# Shaping a nanobody against a UPF0223 family protein

The target was a UPF0223 family protein from Lapidilactobacillus, possibly a single domain of it. The binding site lay mostly on helices, mixing nonpolar side chains with polar and acidic ones.

Target sequence: MEHNYSYPLDPDWSTAEILLVMHLYNLVEVAYEHQVNVAEFRNVWHEYTYFYPAKMDQRRLDHEFNAVSGYSIYRVQQAVQKAAPNQKTITMK

Starting nanobody: QVQLVESGGGLVQAGDSLTLSCAASGRLDSTISMGWFRQHPGKEREFVASIAWSPGFTYYADSVKGRFTISRDDVKNMVYLQMNSLKPEDTAVYYCAANEKGFLATEPSDYDYWGQGTQVTVSS

Co-folded model of the target and the binder:
Amino acid sequence: MEHNYSYPLDPDWSTAEILLVMHLYNLVEVAYEHQVNVAEFRNVWHEYTYFYPAKMDQRRLDHEFNAVSGYSIYRVQQAVQKAAPNQKTITMK
Amino acid sequence: QVQLVESGGGLVQAGDSLTLSCAASGRLDSTISMGWFRQHPGKEREFVASIAWSPGFTYYADSVKGRFTISRDDVKNMVYLQMNSLKPEDTAVYYCAANEKGFLATEPSDYDYWGQGTQVTVSS
């Protein structure tokens, strides 16, 4: 997928953290532009909240990503939480 | 349990291309990420490339970026490594690996399942 913005990344993050956050950003993009796999998003979200348990950090990343992409991490997470047990994908809009 | 079997290795000359394949089988009950590692004689396995379940999300070691491409076919449960512009430094045993948690990783310890490896030899 080709976009005209750069992902907001913190240079102090470990490689594992950078890859995880990039993966989360990518899944949010996929949720808005195509359809995202619910199980994949839940796995990445679980690990993301393990590294960044503070809601302030999560809100900051959501704000920064929204500023460049127009997409919301939080709204995708809410949609995934509300997905039916047998629903394999979601699409935002 | 997931079983991984690599194929496609061989002897090639510098500048040649080669495609490695990894067939995944067994209990594939969640979205998994896949990776390729390589091991030079007497050295630890080093990261080459990784691909997430979601199409198009990939990550490459700097030494192969622009030359190698990882891809997957979810219908066939196959992962591929297209290797272009091969160099003698690419000579190694190449291993396919799977991370059952589904996130991208660059450390061997993050991968749960491993193939037995396929030899790639690039002559000068």

Residues are numbered sequentially along each chain, not by an antibody scheme. At the start, the nanobody's CDR2 loop touched target L19, M22, H23, N26, N37 and E40. CDR1 also met E40, while CDR3 reached N43 and E47.

Every structure and outcome here reflects a model's prediction, not a lab measurement. Each trial made one swap in the template, the best design up to that point.

## Trial 1: W53D

Nanobody W53, in CDR2, rested against target N37 and E40. In the W53D variant, predicted recognition of the target was far poorer, and no reliable pose emerged. Aspartate probably hurt by removing a ring and putting negative charge beside E40.

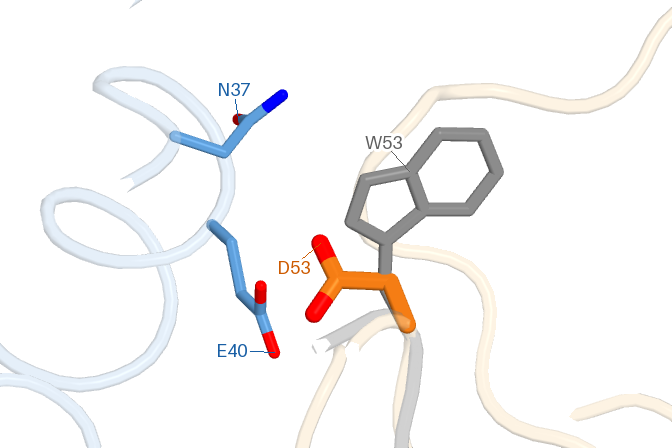
W53D overlaid on the template's pose near target N37 and E40, with the old side chain gray, the new one orange and target residues blue. These views use one predicted model apiece and draw its polar contacts as dashes; the text follows the consensus of the predictions, so the two can differ.

## Trial 2: G102E

G102, in CDR3, only grazed target H23. The predicted effect of G102E was much weaker binding. The model could not place the variant with confidence, perhaps because the loop needed glycine's small size or flexibility.

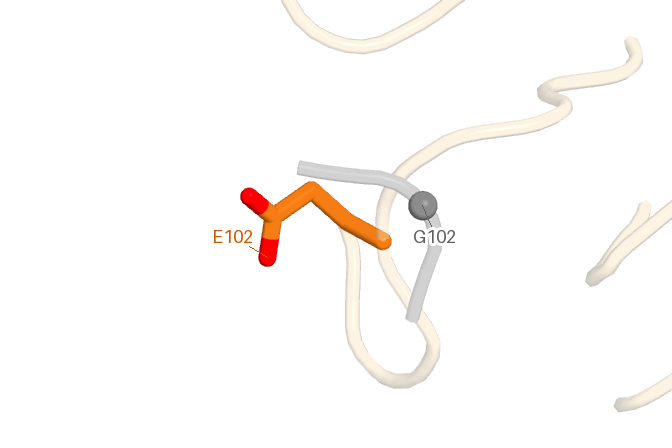
G102E, with no target residue close enough to be drawn.

## Trial 3: F57M

CDR2's F57 lay against target M22, H23 and N26. The F57M variant's predicted grip was looser than before. Methionine kept H23 and N26 but lost M22, suggesting that a flexible chain covered this patch less well than a flat ring.

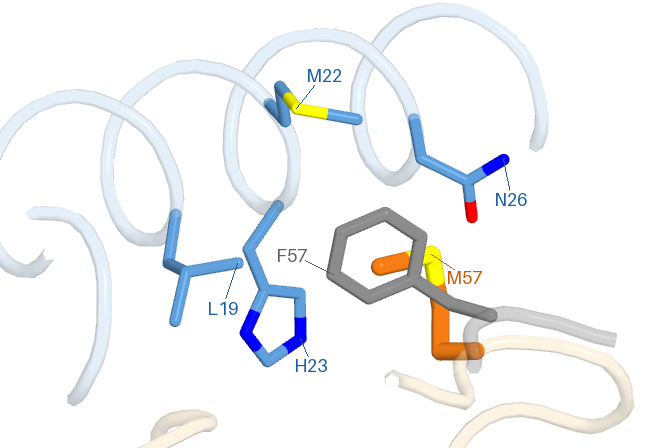
F57M with target L19, M22, H23 and N26.

## Trial 4: G102R

This swap put arginine at G102, the glycine skimming target H23. Predicted recognition was far poorer, with no dependable pose. Both charges had now fared badly, which pointed to bulk or backbone shape as the problem.

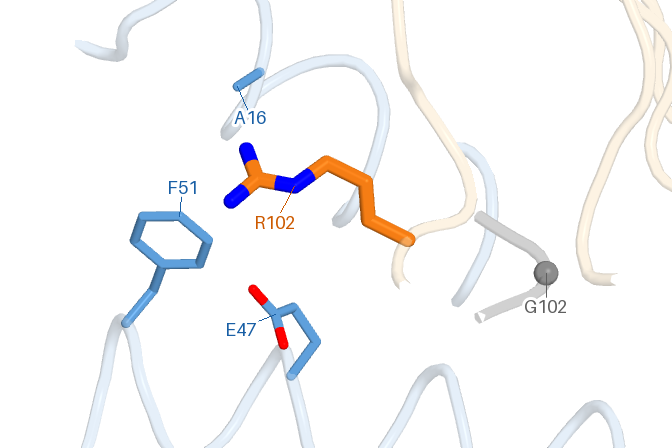
G102R overlaid on the template's pose near target A16, E47 and F51.

## Trial 5: F103K

F103, in CDR3, leaned on target E47. The expected effect of F103K was much weaker binding, and the model settled on no clear pose. Lysine might seem a natural partner for glutamate, but the ring's broad surface apparently mattered more.

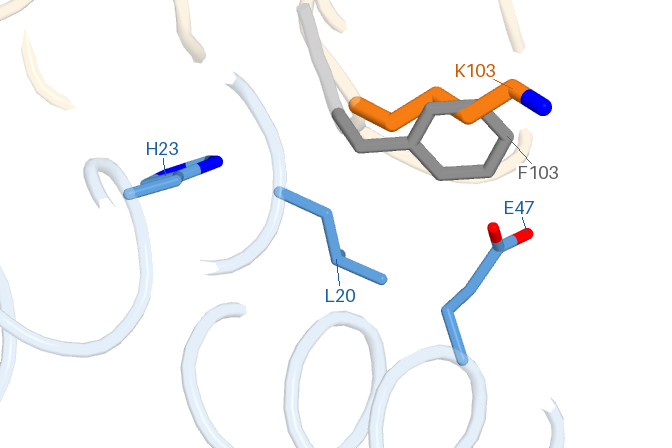
F103K with target L20, H23 and E47.

## Trial 6: A105N

CDR3's A105 made only glancing contact with target L19. The A105N variant's modelled grip was far looser, and its placement was uncertain. A larger, polar amide may have been a poor neighbor for leucine.

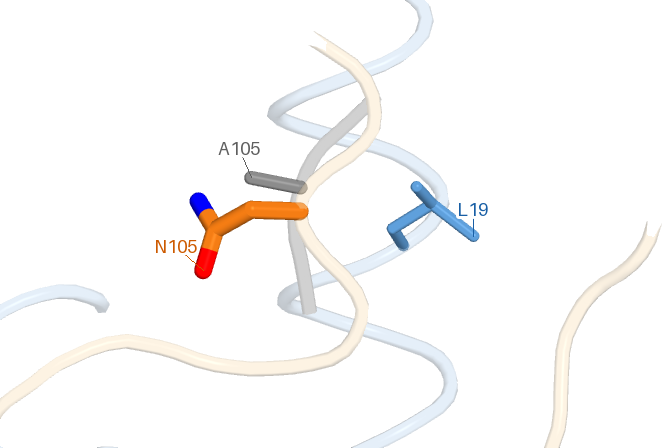
A105N overlaid on the template's pose near target L19.

## Trial 7: W53H

Histidine replaced W53, the ring against target N37 and E40. Predicted recognition was about the same, so the template kept tryptophan. H53 held both contacts and hydrogen-bonded to E40, while nanobody S54 gained a hydrogen bond to target N26. Those bonds may have offset the smaller ring.

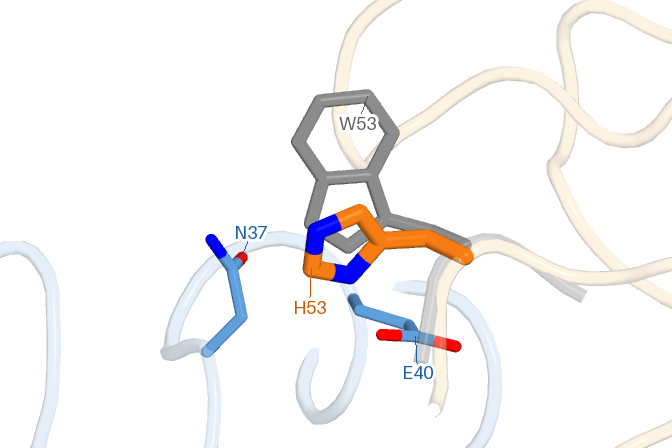
W53H with target N37 and E40.

## Trial 8: L104I

L104, in CDR3, brushed target L19 and H23. The predicted effect of L104I was stronger binding, and this variant became the template. Isoleucine packed properly against L19. Its branch sits nearer the backbone than leucine's, which probably placed nonpolar surface where the target could meet it.

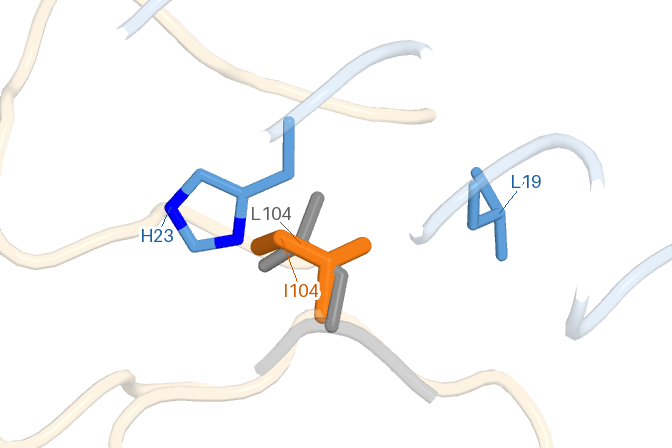
L104I with target L19 and H23.

## Trial 9: G56Y

CDR2's G56 had no lasting contact with the target. The G56Y variant's predicted grip was tighter than before, making it the new template, with I104 retained. Tyrosine reached target V30 on a helix and H34 in a loop. The added packing seemingly outweighed the loss of a backbone hydrogen bond from nanobody K101 to target N43.

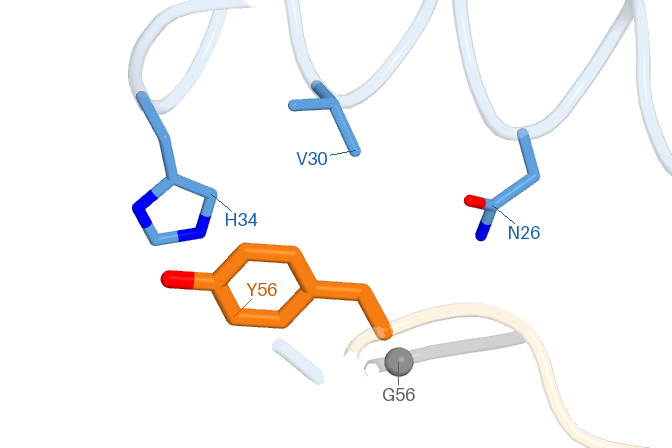
G56Y with target N26, V30 and H34.

## Trial 10: A52S

A52, in CDR2, sat against target H23. In the A52S variant, predicted recognition was essentially intact, and the template kept alanine. Serine made the same contact, suggesting room for a hydroxyl but little use for one.

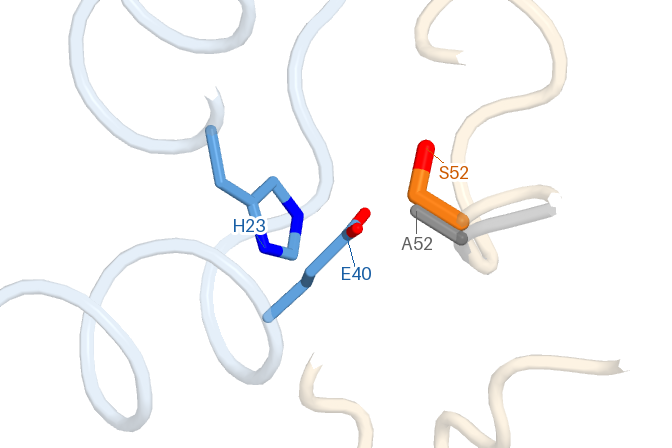
A52S with target H23 and E40.

## Trial 11: Y56N

The template's Y56 rested on target V30 and H34. The computed effect of Y56N was much weaker binding. Asparagine held no consistent contact, probably being too short and polar to stand in for the ring.

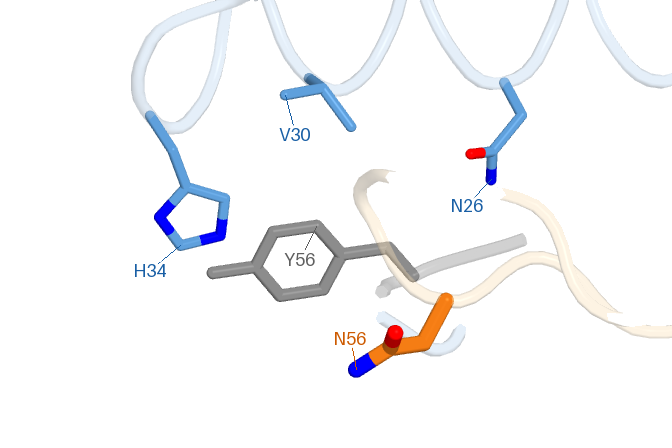
Y56N with target N26, V30 and H34.

## Trial 12: F57I

Isoleucine replaced F57, which covered target M22, H23 and N26. The variant's computed grip was far looser, with no trustworthy pose. Being hydrophobic was apparently not enough, as a short, branched chain cannot mimic a flat ring.

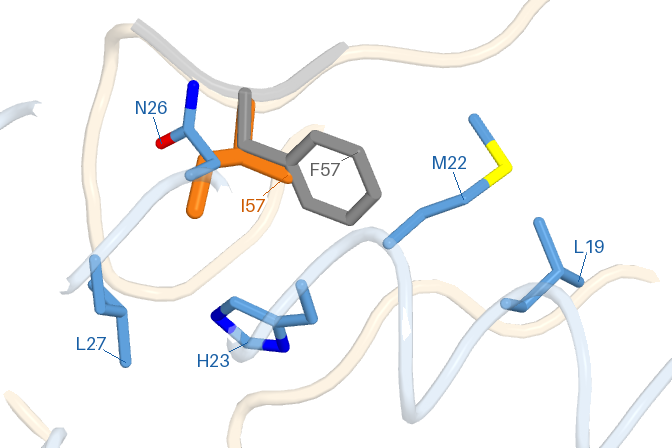
F57I overlaid on the template's pose near target M22, H23 and N26.

## Trial 13: F103G

In the current template, F103 touched target L20 as well as E47. In the F103G variant, predicted recognition was far poorer, and the model found no convincing pose. Removing the side chain presumably gave up that packing and may also have loosened CDR3.

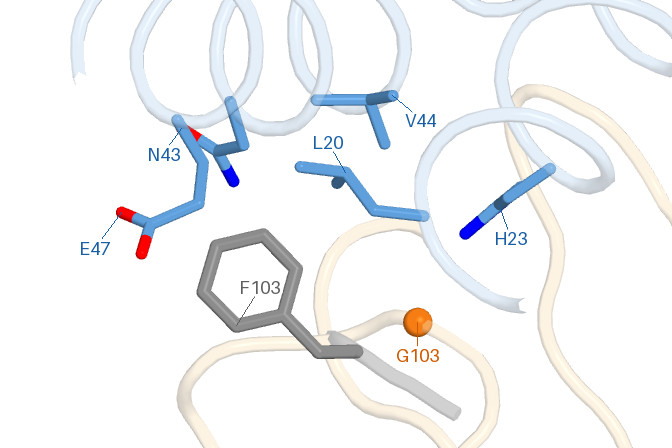
F103G overlaid on the template's pose near target L20, H23 and E47.

## Trial 14: S54P

CDR2's S54 made a backbone hydrogen bond to target E40. The expected effect of S54P was much weaker binding, and the pose was unresolved. Proline lacks both a backbone NH and serine's hydroxyl, and it stiffens the loop. Any of these could have mattered.

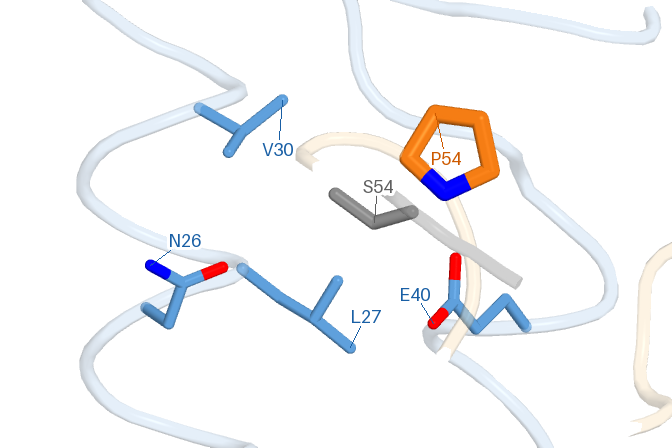
S54P overlaid on the template's pose near target N26, L27, V30 and E40.

## Trial 15: S54A

This swap removed just the hydroxyl from S54, whose backbone bonded to target E40. The variant's predicted grip was far looser, with no reliable placement. That bond alone did not explain the result, since alanine keeps its NH. Serine's side chain, which also bonded to E40 in the starting design, may have helped organize the site.

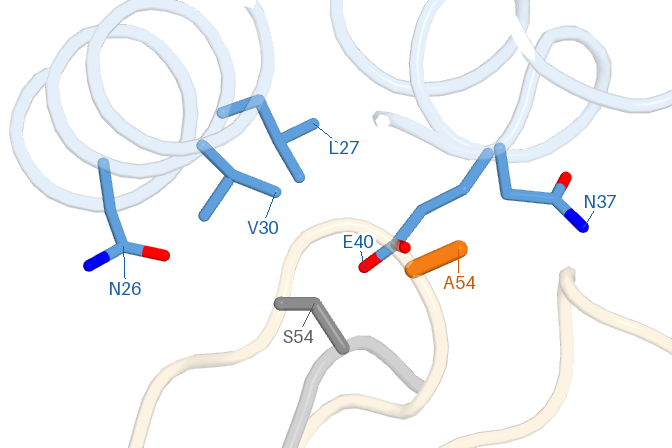
S54A overlaid on the template's pose near target L27, N37 and E40.

## Trial 16: F57W

Tryptophan offered a larger ring at F57, against target M22, H23 and N26. Predicted recognition was far poorer. W57 still touched all three residues, so the contacts did not explain the drop. The extra bulk may have strained the fit.

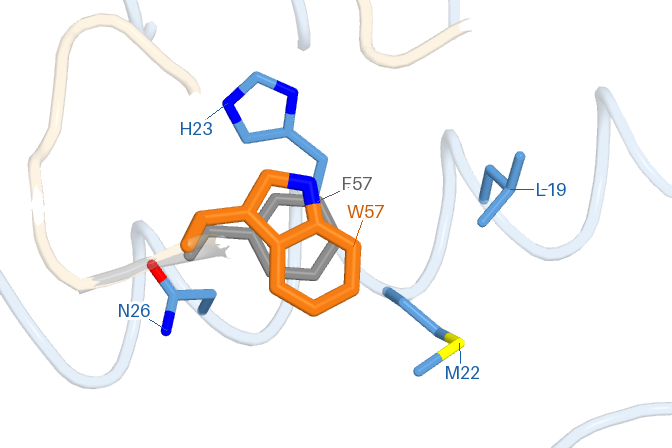
F57W with target L19, M22, H23 and N26.

## Trial 17: Y56Q

Glutamine replaced Y56, the ring on target V30 and H34. The predicted effect was much weaker binding. Q56 only skimmed target M1, N26 and V30, although nanobody S54 regained its side-chain hydrogen bond to E40. Even a longer amide seemed unable to supply the ring's packing.

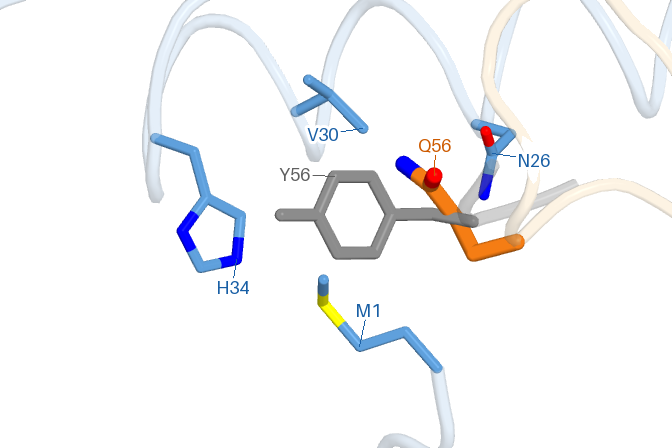
Y56Q with target M1, N26, V30 and H34.

## Trial 18: F57M

F57M was tried again, now alongside Y56 and I104, with F57 still lying on target M22, H23 and N26. The variant's modelled grip was far looser, and this time no credible pose formed. The gains elsewhere had apparently not made the phenyl ring dispensable.

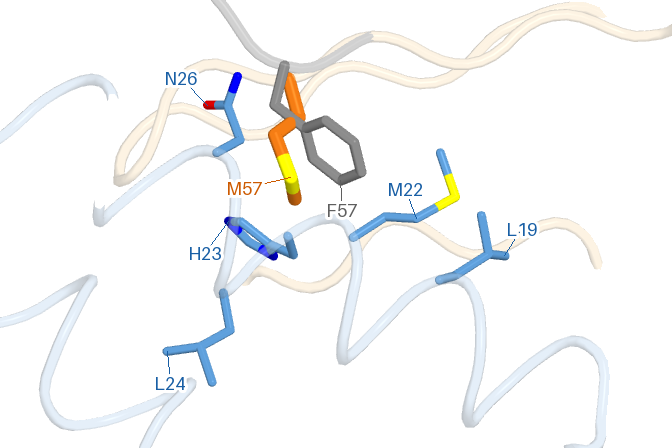
F57M overlaid on the template's pose near target M22, H23 and N26.

## Trial 19: S54T

Threonine added a methyl group at S54, the backbone partner of target E40. Predicted recognition was far poorer, and the model could not dock the variant confidently. Keeping a hydroxyl was not sufficient, so the position may have needed serine's compact shape too.

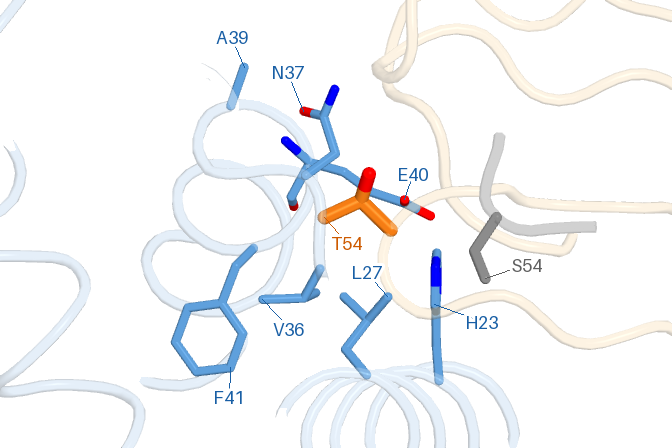
S54T overlaid on the template's pose near target L27, N37, A39 and E40.

## What this target wants from a binder

The best design came from trial 9 and carried L104I and G56Y. Its predicted binding was far better than the starting nanobody's, and its interface was modelled with confidence.

Final nanobody: QVQLVESGGGLVQAGDSLTLSCAASGRLDSTISMGWFRQHPGKEREFVASIAWSPYFTYYADSVKGRFTISRDDVKNMVYLQMNSLKPEDTAVYYCAANEKGFIATEPSDYDYWGQGTQVTVSS

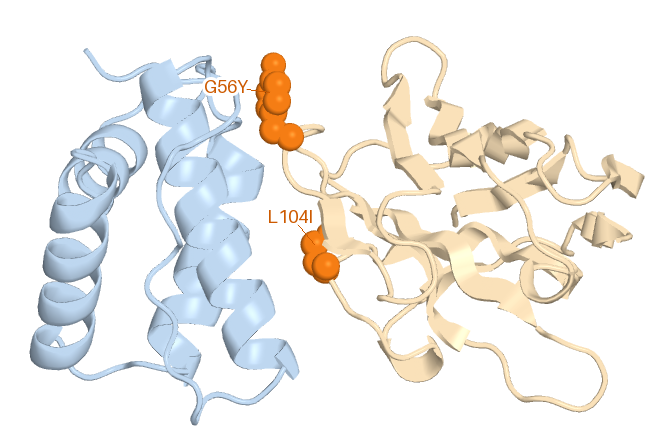
The final complex, with the target pale blue, the nanobody pale orange and the side chains that differ from the start as orange spheres.

The predictions favored a CDR2 rich in rings: tyrosine at 56 for target V30 and H34, phenylalanine at 57 for M22, H23 and N26, and tryptophan or histidine at 53 for N37 and E40. Between these rings, they preferred serine at 54, bonded to E40, and next to them accepted alanine or serine at 52, against H23.

In CDR3, they favored phenylalanine at 103 for target L20 and E47 and isoleucine at 104 for L19, flanked by small G102 and A105. Nanobody T31, meeting target E40 and N43, and Y59, on L19, completed the interface but were never varied.

The predictions argued against aspartate at 53, bulky charged residues at 102, lysine or glycine at 103, and amides at 56 or 105. They also discouraged near substitutes for S54 and F57, where even similar chemistry came at a cost.